The target was a DUF559 domain-containing protein from Rothia aerolata.

Target sequence: MSPHSESVGESITRYRLHEFGFPAPEEQVSIRTPYGLFRPDFIWRDLRVILEFDGRGKYQDYGDTQQALIRERDREKALANQGWIIVRVNWESVYLYPERLARDLKRAFVRARKL

Starting minibinder: QSSSSSSSESEEILKELFPALQAESKDLIARAPRNPGPDEKKEAKGFLKFLEYLVKKHPGHKELRELYKSFKKKINQ

A model of the two together, with the target as the first chain:
Amino acid sequence: MSPHSESVGESITRYRLHEFGFPAPEEQVSIRTPYGLFRPDFIWRDLRVILEFDGRGKYQDYGDTQQALIRERDREKALANQGWIIVRVNWESVYLYPERLARDLKRAFVRARKL
Amino acid sequence: QSSSSSSSESEEILKELFPALQAESKDLIARAPRNPGPDEKKEAKGFLKFLEYLVKKHPGHKELRELYKSFKKKINQ
Repeated sequence: MSPHSESVGESITRYRLHEFGFPAPEEQVSIRTPYGLFRPDFIWRDLRVILEFDGRGKYQDYGDTQQALIRERDREKALANQGWIIVRVNWESVYLYPERLARDLKRAFVRARKL
Repeated sequence: QSSSSSSSESEEILKELFPALQAESKDLIARAPRNPGPDEKKEAKGFLKFLEYLVKKHPGHKELRELYKSFKKKINQ
């Protein structure tokens, strides 16, 4: 198991969220799904918006990950069917292109408020 | 130019961010010598640019400037 930079990426993402004036999210909150409990990196529960930091990518050597990728896709579909909007950000956006993060998250908030 | 009271909130957030910056720097340096792929090199350069941005935004933060100088030196080796 490689060390994940979630706490570091989480901290830098939090800095960017403050920089662009987004409301403070909750962290370390679990939500129920048909596939069990899920704990997003950042959540705005009243809007049903989730922000996930993707670290160094999905292709790290964990053996056969094809089933894991299929299950992740199914979970994301189930979350979307429950009304969750999931925004993903990587190190490139957080370090270099925070405007992408801001644009994507603003769009998610607009969509969420329509629901 | 504006003289409004200013960025004490930003400084507090930076104070909480700084240990994470130290940890990321250490992690990127530790991973670079082993098997640096193109993505790992881009990530390190991206982090360097982020540190540079923070140093410019927070010019009074001496430890941040020292972290930037140290990281820049290490990854250019």

Every structure here was modelled, and every effect on binding was judged by computer from the predicted interface, with nothing measured.

The first candidate put valine in place of Phe47, in the binder's second helix. Predicted affinity hardly moved, and the starting design remained the template. Valine still lay against the target's Tyr95, suggesting that a small hydrophobic group could serve here. Elsewhere, the binder's Glu24 lost its hydrogen bond to Tyr95, while its Lys42 traded packing on the target's Trp91 for a salt bridge with Glu92.

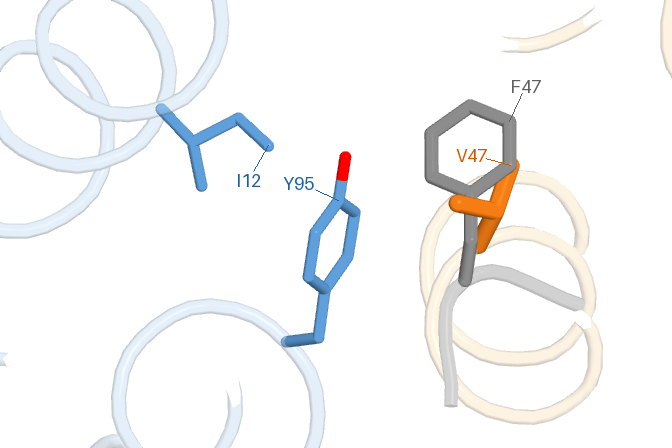
Valine in place of Phe47 near Ile12 and Tyr95, with the old side chain in gray, the new one in orange and the target's residues in blue. In every panel, a dashed line is a polar contact in that particular model; a bond that most other predictions lack is treated as absent in the text.

Next came histidine in place of Ile13, phenylalanine in place of Leu54 and tyrosine in place of Lys57. This candidate came out far behind in the prediction. In the template, Ile13 and Leu54 both rested on the target's Tyr15, and Lys57 paired with its Glu19. The new rings could not be placed reliably, so the damage could not be assigned to any one mutation.

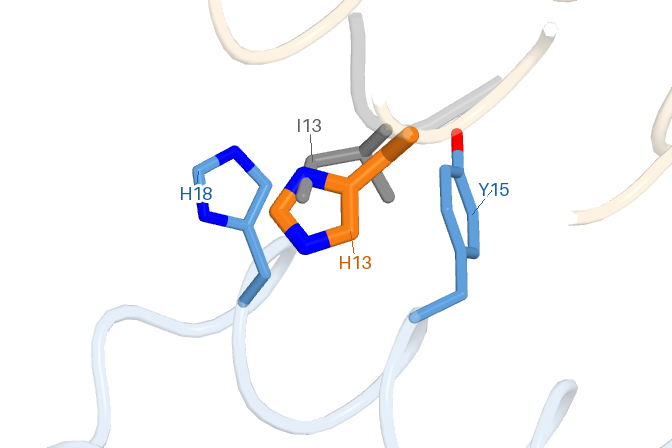
Histidine in place of Ile13, with the target's Tyr15 and His18.

Tryptophan in place of Leu54, on its own, was predicted to destabilize the complex severely. Leucine's contact with the target's Tyr15 gave way to an uncertain binding arrangement. Perhaps this spot in the second helix had too little room for an aromatic ring, which would also fit the phenylalanine result.

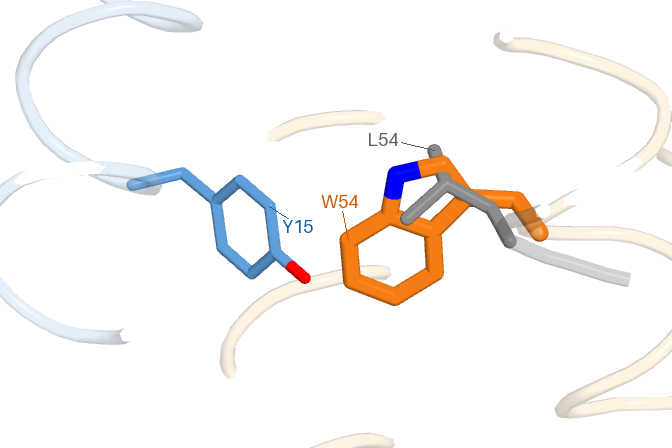
Tryptophan in place of Leu54, beside the target's Tyr15.

With valine in place of Ala20, in the first helix, predicted affinity stayed about level and the template was kept. Alanine had touched the target's Val8, and valine reached Ser11 too, while the binder's neighboring Leu21 slipped off the target's Ile12. The extra bulk seemed tolerated but unrewarded.

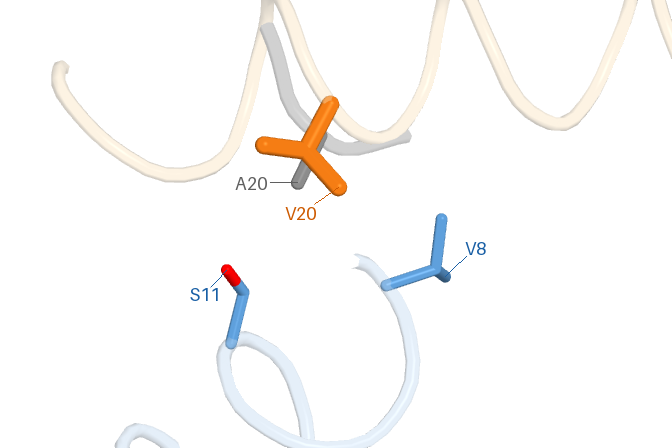
Valine in place of Ala20, with the target's Val8 and Ser11.

Tyrosine in place of Phe50 made predicted affinity fall steeply. From the second helix, phenylalanine had nestled among the target's Ile12, Tyr15, Arg16 and Tyr95, and tyrosine kept all but Tyr15. That small difference hardly explained the drop. More plausibly, the added hydroxyl was costly to bury in a largely nonpolar site.

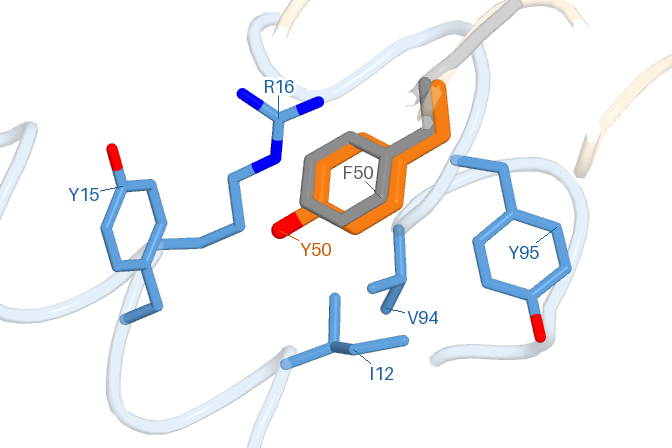
Tyrosine in place of Phe50, among the target's Ile12, Tyr15, Arg16, Val94 and Tyr95.

Glutamine in place of Phe50 was predicted to weaken binding greatly. It touched the target's Ile12 and hydrogen-bonded to Arg16, but left Tyr15 and Tyr95, and the binder's Glu24 lost its bond to Tyr95. A new polar contact was apparently poor compensation for a nonpolar ring.

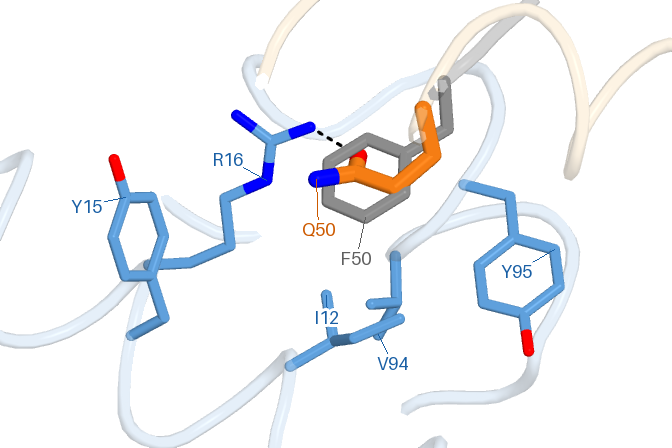
Glutamine in place of Phe50, among the target's Ile12, Tyr15, Arg16, Val94 and Tyr95.

The candidate with valine in place of His58 came out behind in the prediction. Histidine, in the loop after the second helix, had formed a hydrogen bond with the target's Tyr15. Valine's side chain cannot make such a bond and found no lasting contact, which probably accounted for the setback.

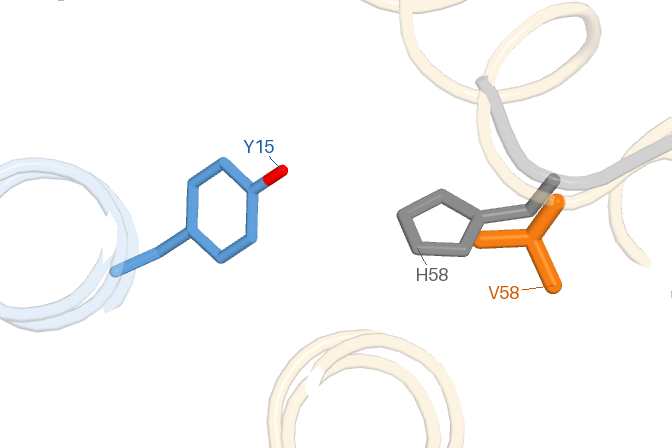
Valine in place of His58, near the target's Tyr15.

Methionine in place of Ile13 was predicted to strengthen binding, and this candidate became the template. Isoleucine had packed from the first helix against the target's Tyr15 and His18. Methionine kept both and added Arg14, likely because its longer, flexible chain could follow the surface farther. The binder's Leu21 again left the target's Ile12, so that contact appeared dispensable.

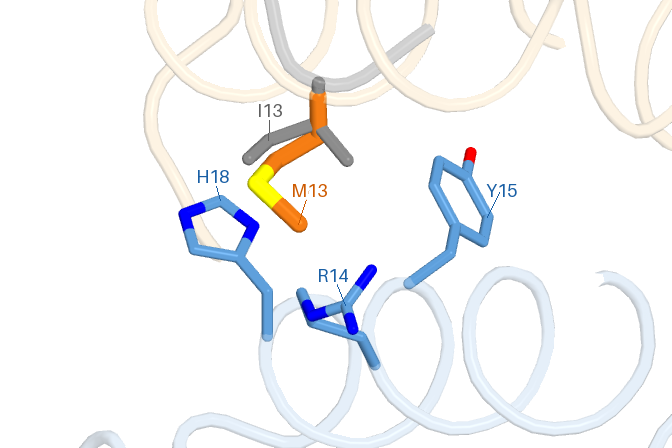
Methionine in place of Ile13, with the target's Arg14, Tyr15 and His18.

Threonine in place of Ser3 made no real difference to the prediction and was not kept. This position lay in the binder's N-terminal loop, where neither side chain had any persistent contact with the target.

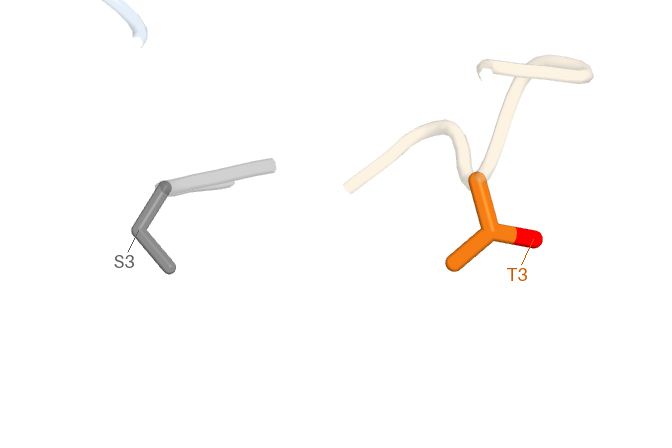
Threonine in place of Ser3, with the old binder overlaid on the new pose and no target residue near enough to draw.

With aspartate in place of Glu24, predicted affinity fell sharply. Glutamate had reached from the first helix to touch the target's Val8 and hydrogen-bond with Tyr95. Aspartate, one carbon shorter, kept only Val8, and the binder's Leu17 and Ala20 lost their contacts with the target's Ile12 and Val8, respectively. The first candidate had lost the same hydrogen bond harmlessly, so this wider loosening may have mattered too.

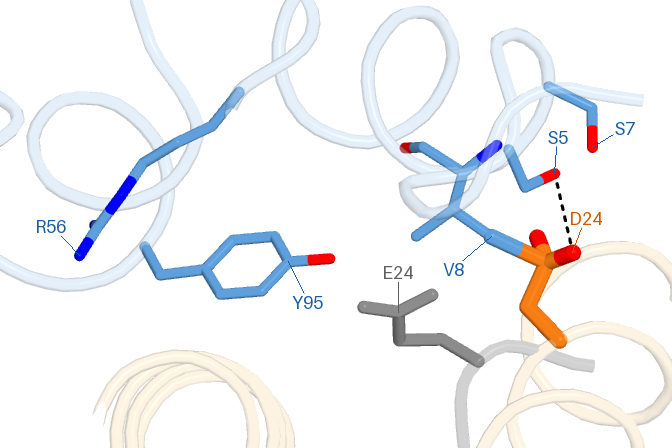
Aspartate in place of Glu24, with the target's Ser5, Ser7, Val8, Arg56 and Tyr95.

Another candidate combined asparagine in place of Gln1, glutamine in place of Glu24 and glutamine in place of Glu43. It came out ahead in the prediction, and all three mutations passed into the template. The binder shifted, with Gln24 keeping the target's Val8 and the bond to Tyr95 while gaining Trp91. Gln43, in the second helix, stayed on Trp91 but gave up the salt bridge to the target's Arg56. The binder's Arg31 was also no longer close to that like charge, and Asn1 held no stable contact. Better packing or reduced repulsion could have helped, but no mutation could be credited alone.

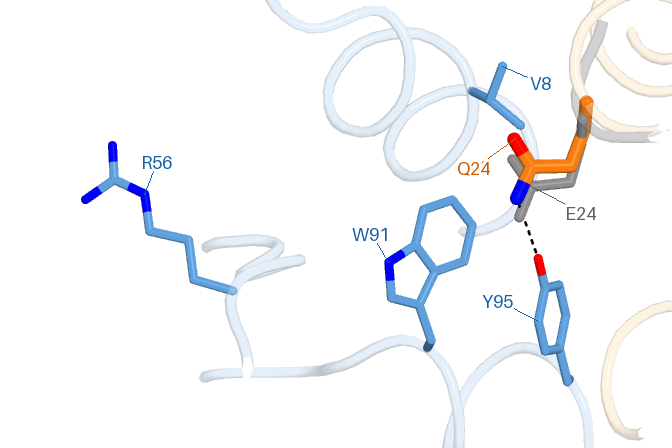
Glutamine in place of Glu24, with the target's Val8, Arg56, Trp91 and Tyr95.

Isoleucine in place of Leu17, leucine in place of Phe47 and asparagine in place of Phe50 were together predicted to destabilize the complex badly. Leu17 had covered the target's Ser11, Ile12 and Tyr15, and both phenylalanines had met Tyr95. No dependable pose emerged for the replacements. Earlier results made a polar residue at position 50 a natural suspect, though its effect was not isolated.

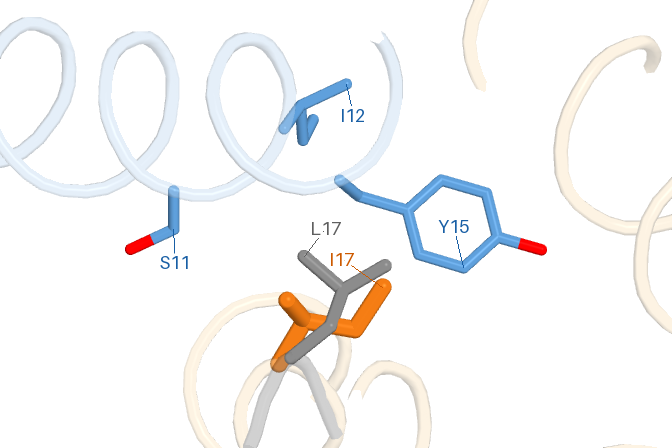
Isoleucine in place of Leu17, overlaid on the earlier design's pose, with the target's Ser11, Ile12 and Tyr15.

Tryptophan in place of Phe47 was predicted to weaken binding markedly. The larger ring kept the target's Tyr95 and reached Ile12, but the binder's Gln43 came away from the target's Trp91. Since valine had been tolerated, excess bulk may have disturbed the fit despite the added contact.

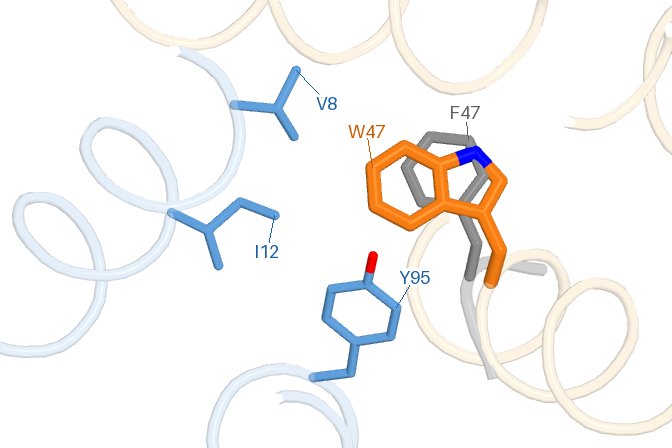
Tryptophan in place of Phe47, with the target's Val8, Ile12 and Tyr95.

Glutamate in place of Lys49 left predicted affinity essentially unchanged, and the template stood. Both side chains leaned from the second helix onto the target's Leu96. Presumably that contact used their hydrocarbon stems, leaving the sign of the charge unimportant.

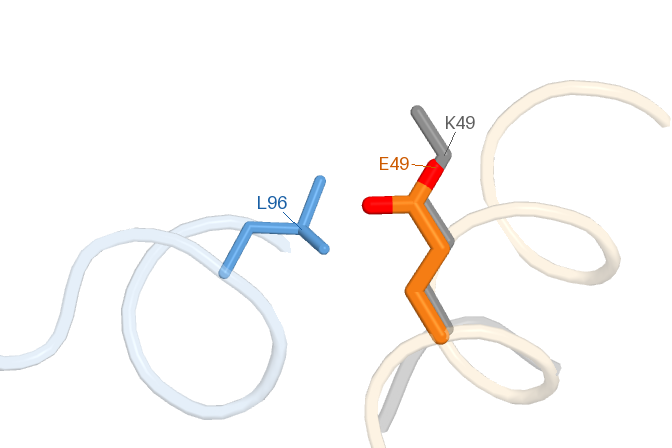
Glutamate in place of Lys49, beside the target's Leu96.

Then came glycine in place of Glu9, glycine in place of Phe47 and tyrosine in place of Lys57. Predicted affinity fell a long way. Position 9 only grazed the target's His18 either way, but Gly47 lost Tyr95, and Tyr57 merely brushed Tyr15 where lysine had paired with Glu19. The binder moved, and its Gln24 let go of the target's Trp91 and Tyr95. Glycine also tends to loosen helices, so several causes were possible.

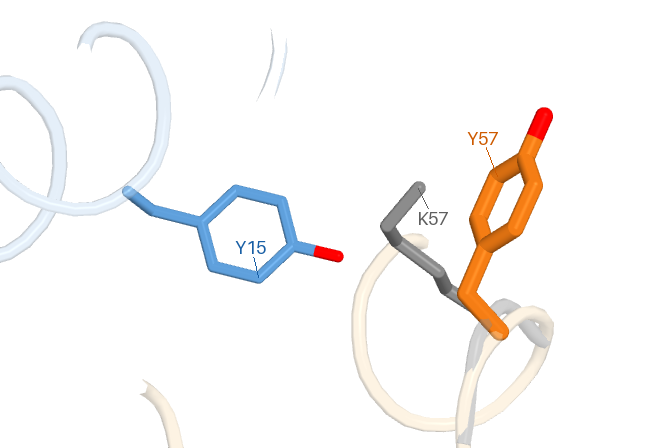
Tyrosine in place of Lys57 near the target's Tyr15, with the old binder overlaid on the new pose.

Leucine in place of Tyr53 put the candidate far behind in the prediction. Tyrosine, in the second helix, had both packed against the target's Glu19 and hydrogen-bonded to it. Leucine made no consistent contact, probably because it lacked the reach and the hydroxyl suited to a carboxylate.

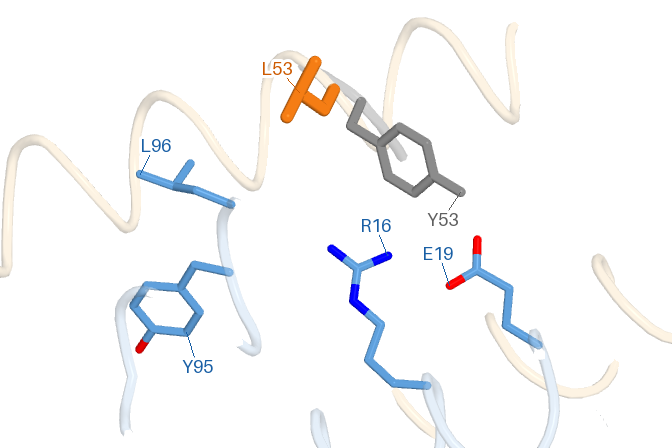
Leucine in place of Tyr53, with the target's Arg16, Glu19, Tyr95 and Leu96.

Aspartate in place of Gly46 was predicted to stabilize the complex, and it joined the template. Glycine had only skimmed the target's Tyr95 and Leu96, whereas aspartate packed against both. It also brought a negative charge near the target's Glu92, normally a liability. Filling the gap, and perhaps steadying the second helix, seemingly outweighed that repulsion.

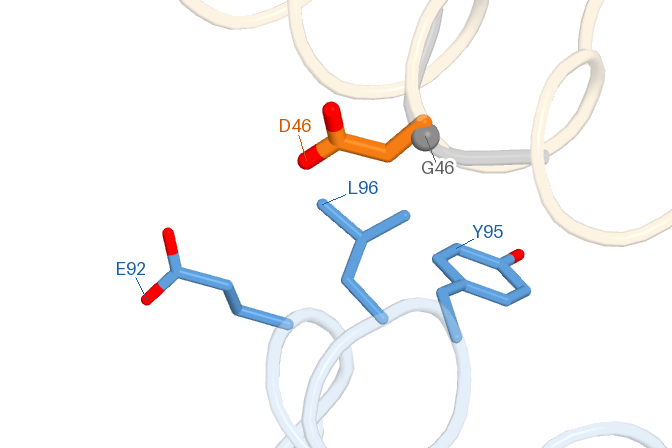
Aspartate in place of Gly46, with the target's Glu92, Tyr95 and Leu96.

With methionine in place of Glu9, the prediction was much the same, and the mutation was not adopted. Methionine settled against the target's His18, which glutamate had scarcely reached, and the binder's Asp39 picked up the target's Lys58. The contacts did not explain why these additions brought no gain.

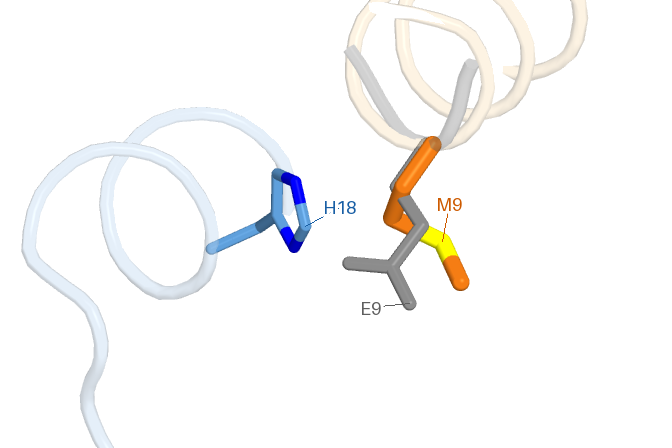
Methionine in place of Glu9, beside the target's His18.

The best design therefore carried Asn1, Met13, Gln24, Gln43 and Asp46, and it came out far ahead of the starting minibinder, with a confidently predicted interface.

Final sequence: NSSSSSSSESEEMLKELFPALQAQSKDLIARAPRNPGPDEKKQAKDFLKFLEYLVKKHPGHKELRELYKSFKKKINQ

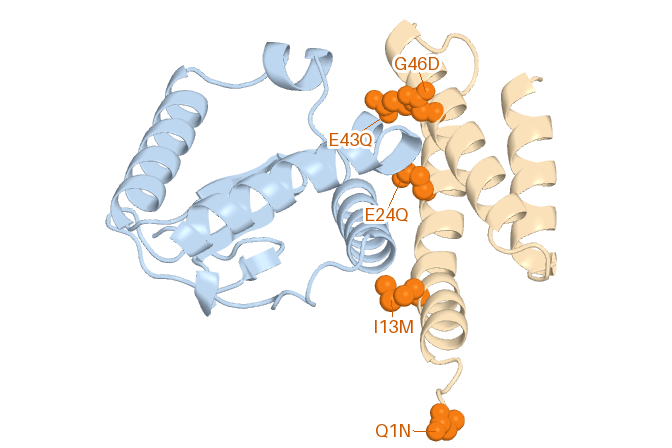
The whole final complex, with the target in pale blue, the binder in pale orange and the side chains that differ from the start as orange spheres.

For this target, the predictions favored nonpolar cover over Val8, Ile12, Tyr15 and Tyr95. On the binder, that meant phenylalanine at 50, leucine at 54, flexible methionine at 13 and a hydrophobic residue no larger than phenylalanine at 47. Leu17 shared this surface, though it was never changed alone. Around it, the predictions favored polar groups able to reach their partners: the binder's Tyr53 and Lys57 for the target's Glu19, His58 for Tyr15, and Gln24 for Tyr95. At position 46, they preferred aspartate to glycine against the target's Tyr95 and Leu96.

They argued against polar groups at binder position 50, tryptophan at 47 or 54, a shortened side chain at 24, and aliphatic replacements at 53 or 58. Positions 3, 9, 20 and 49 tolerated the single mutations tried, and added contacts alone did not guarantee higher predicted affinity.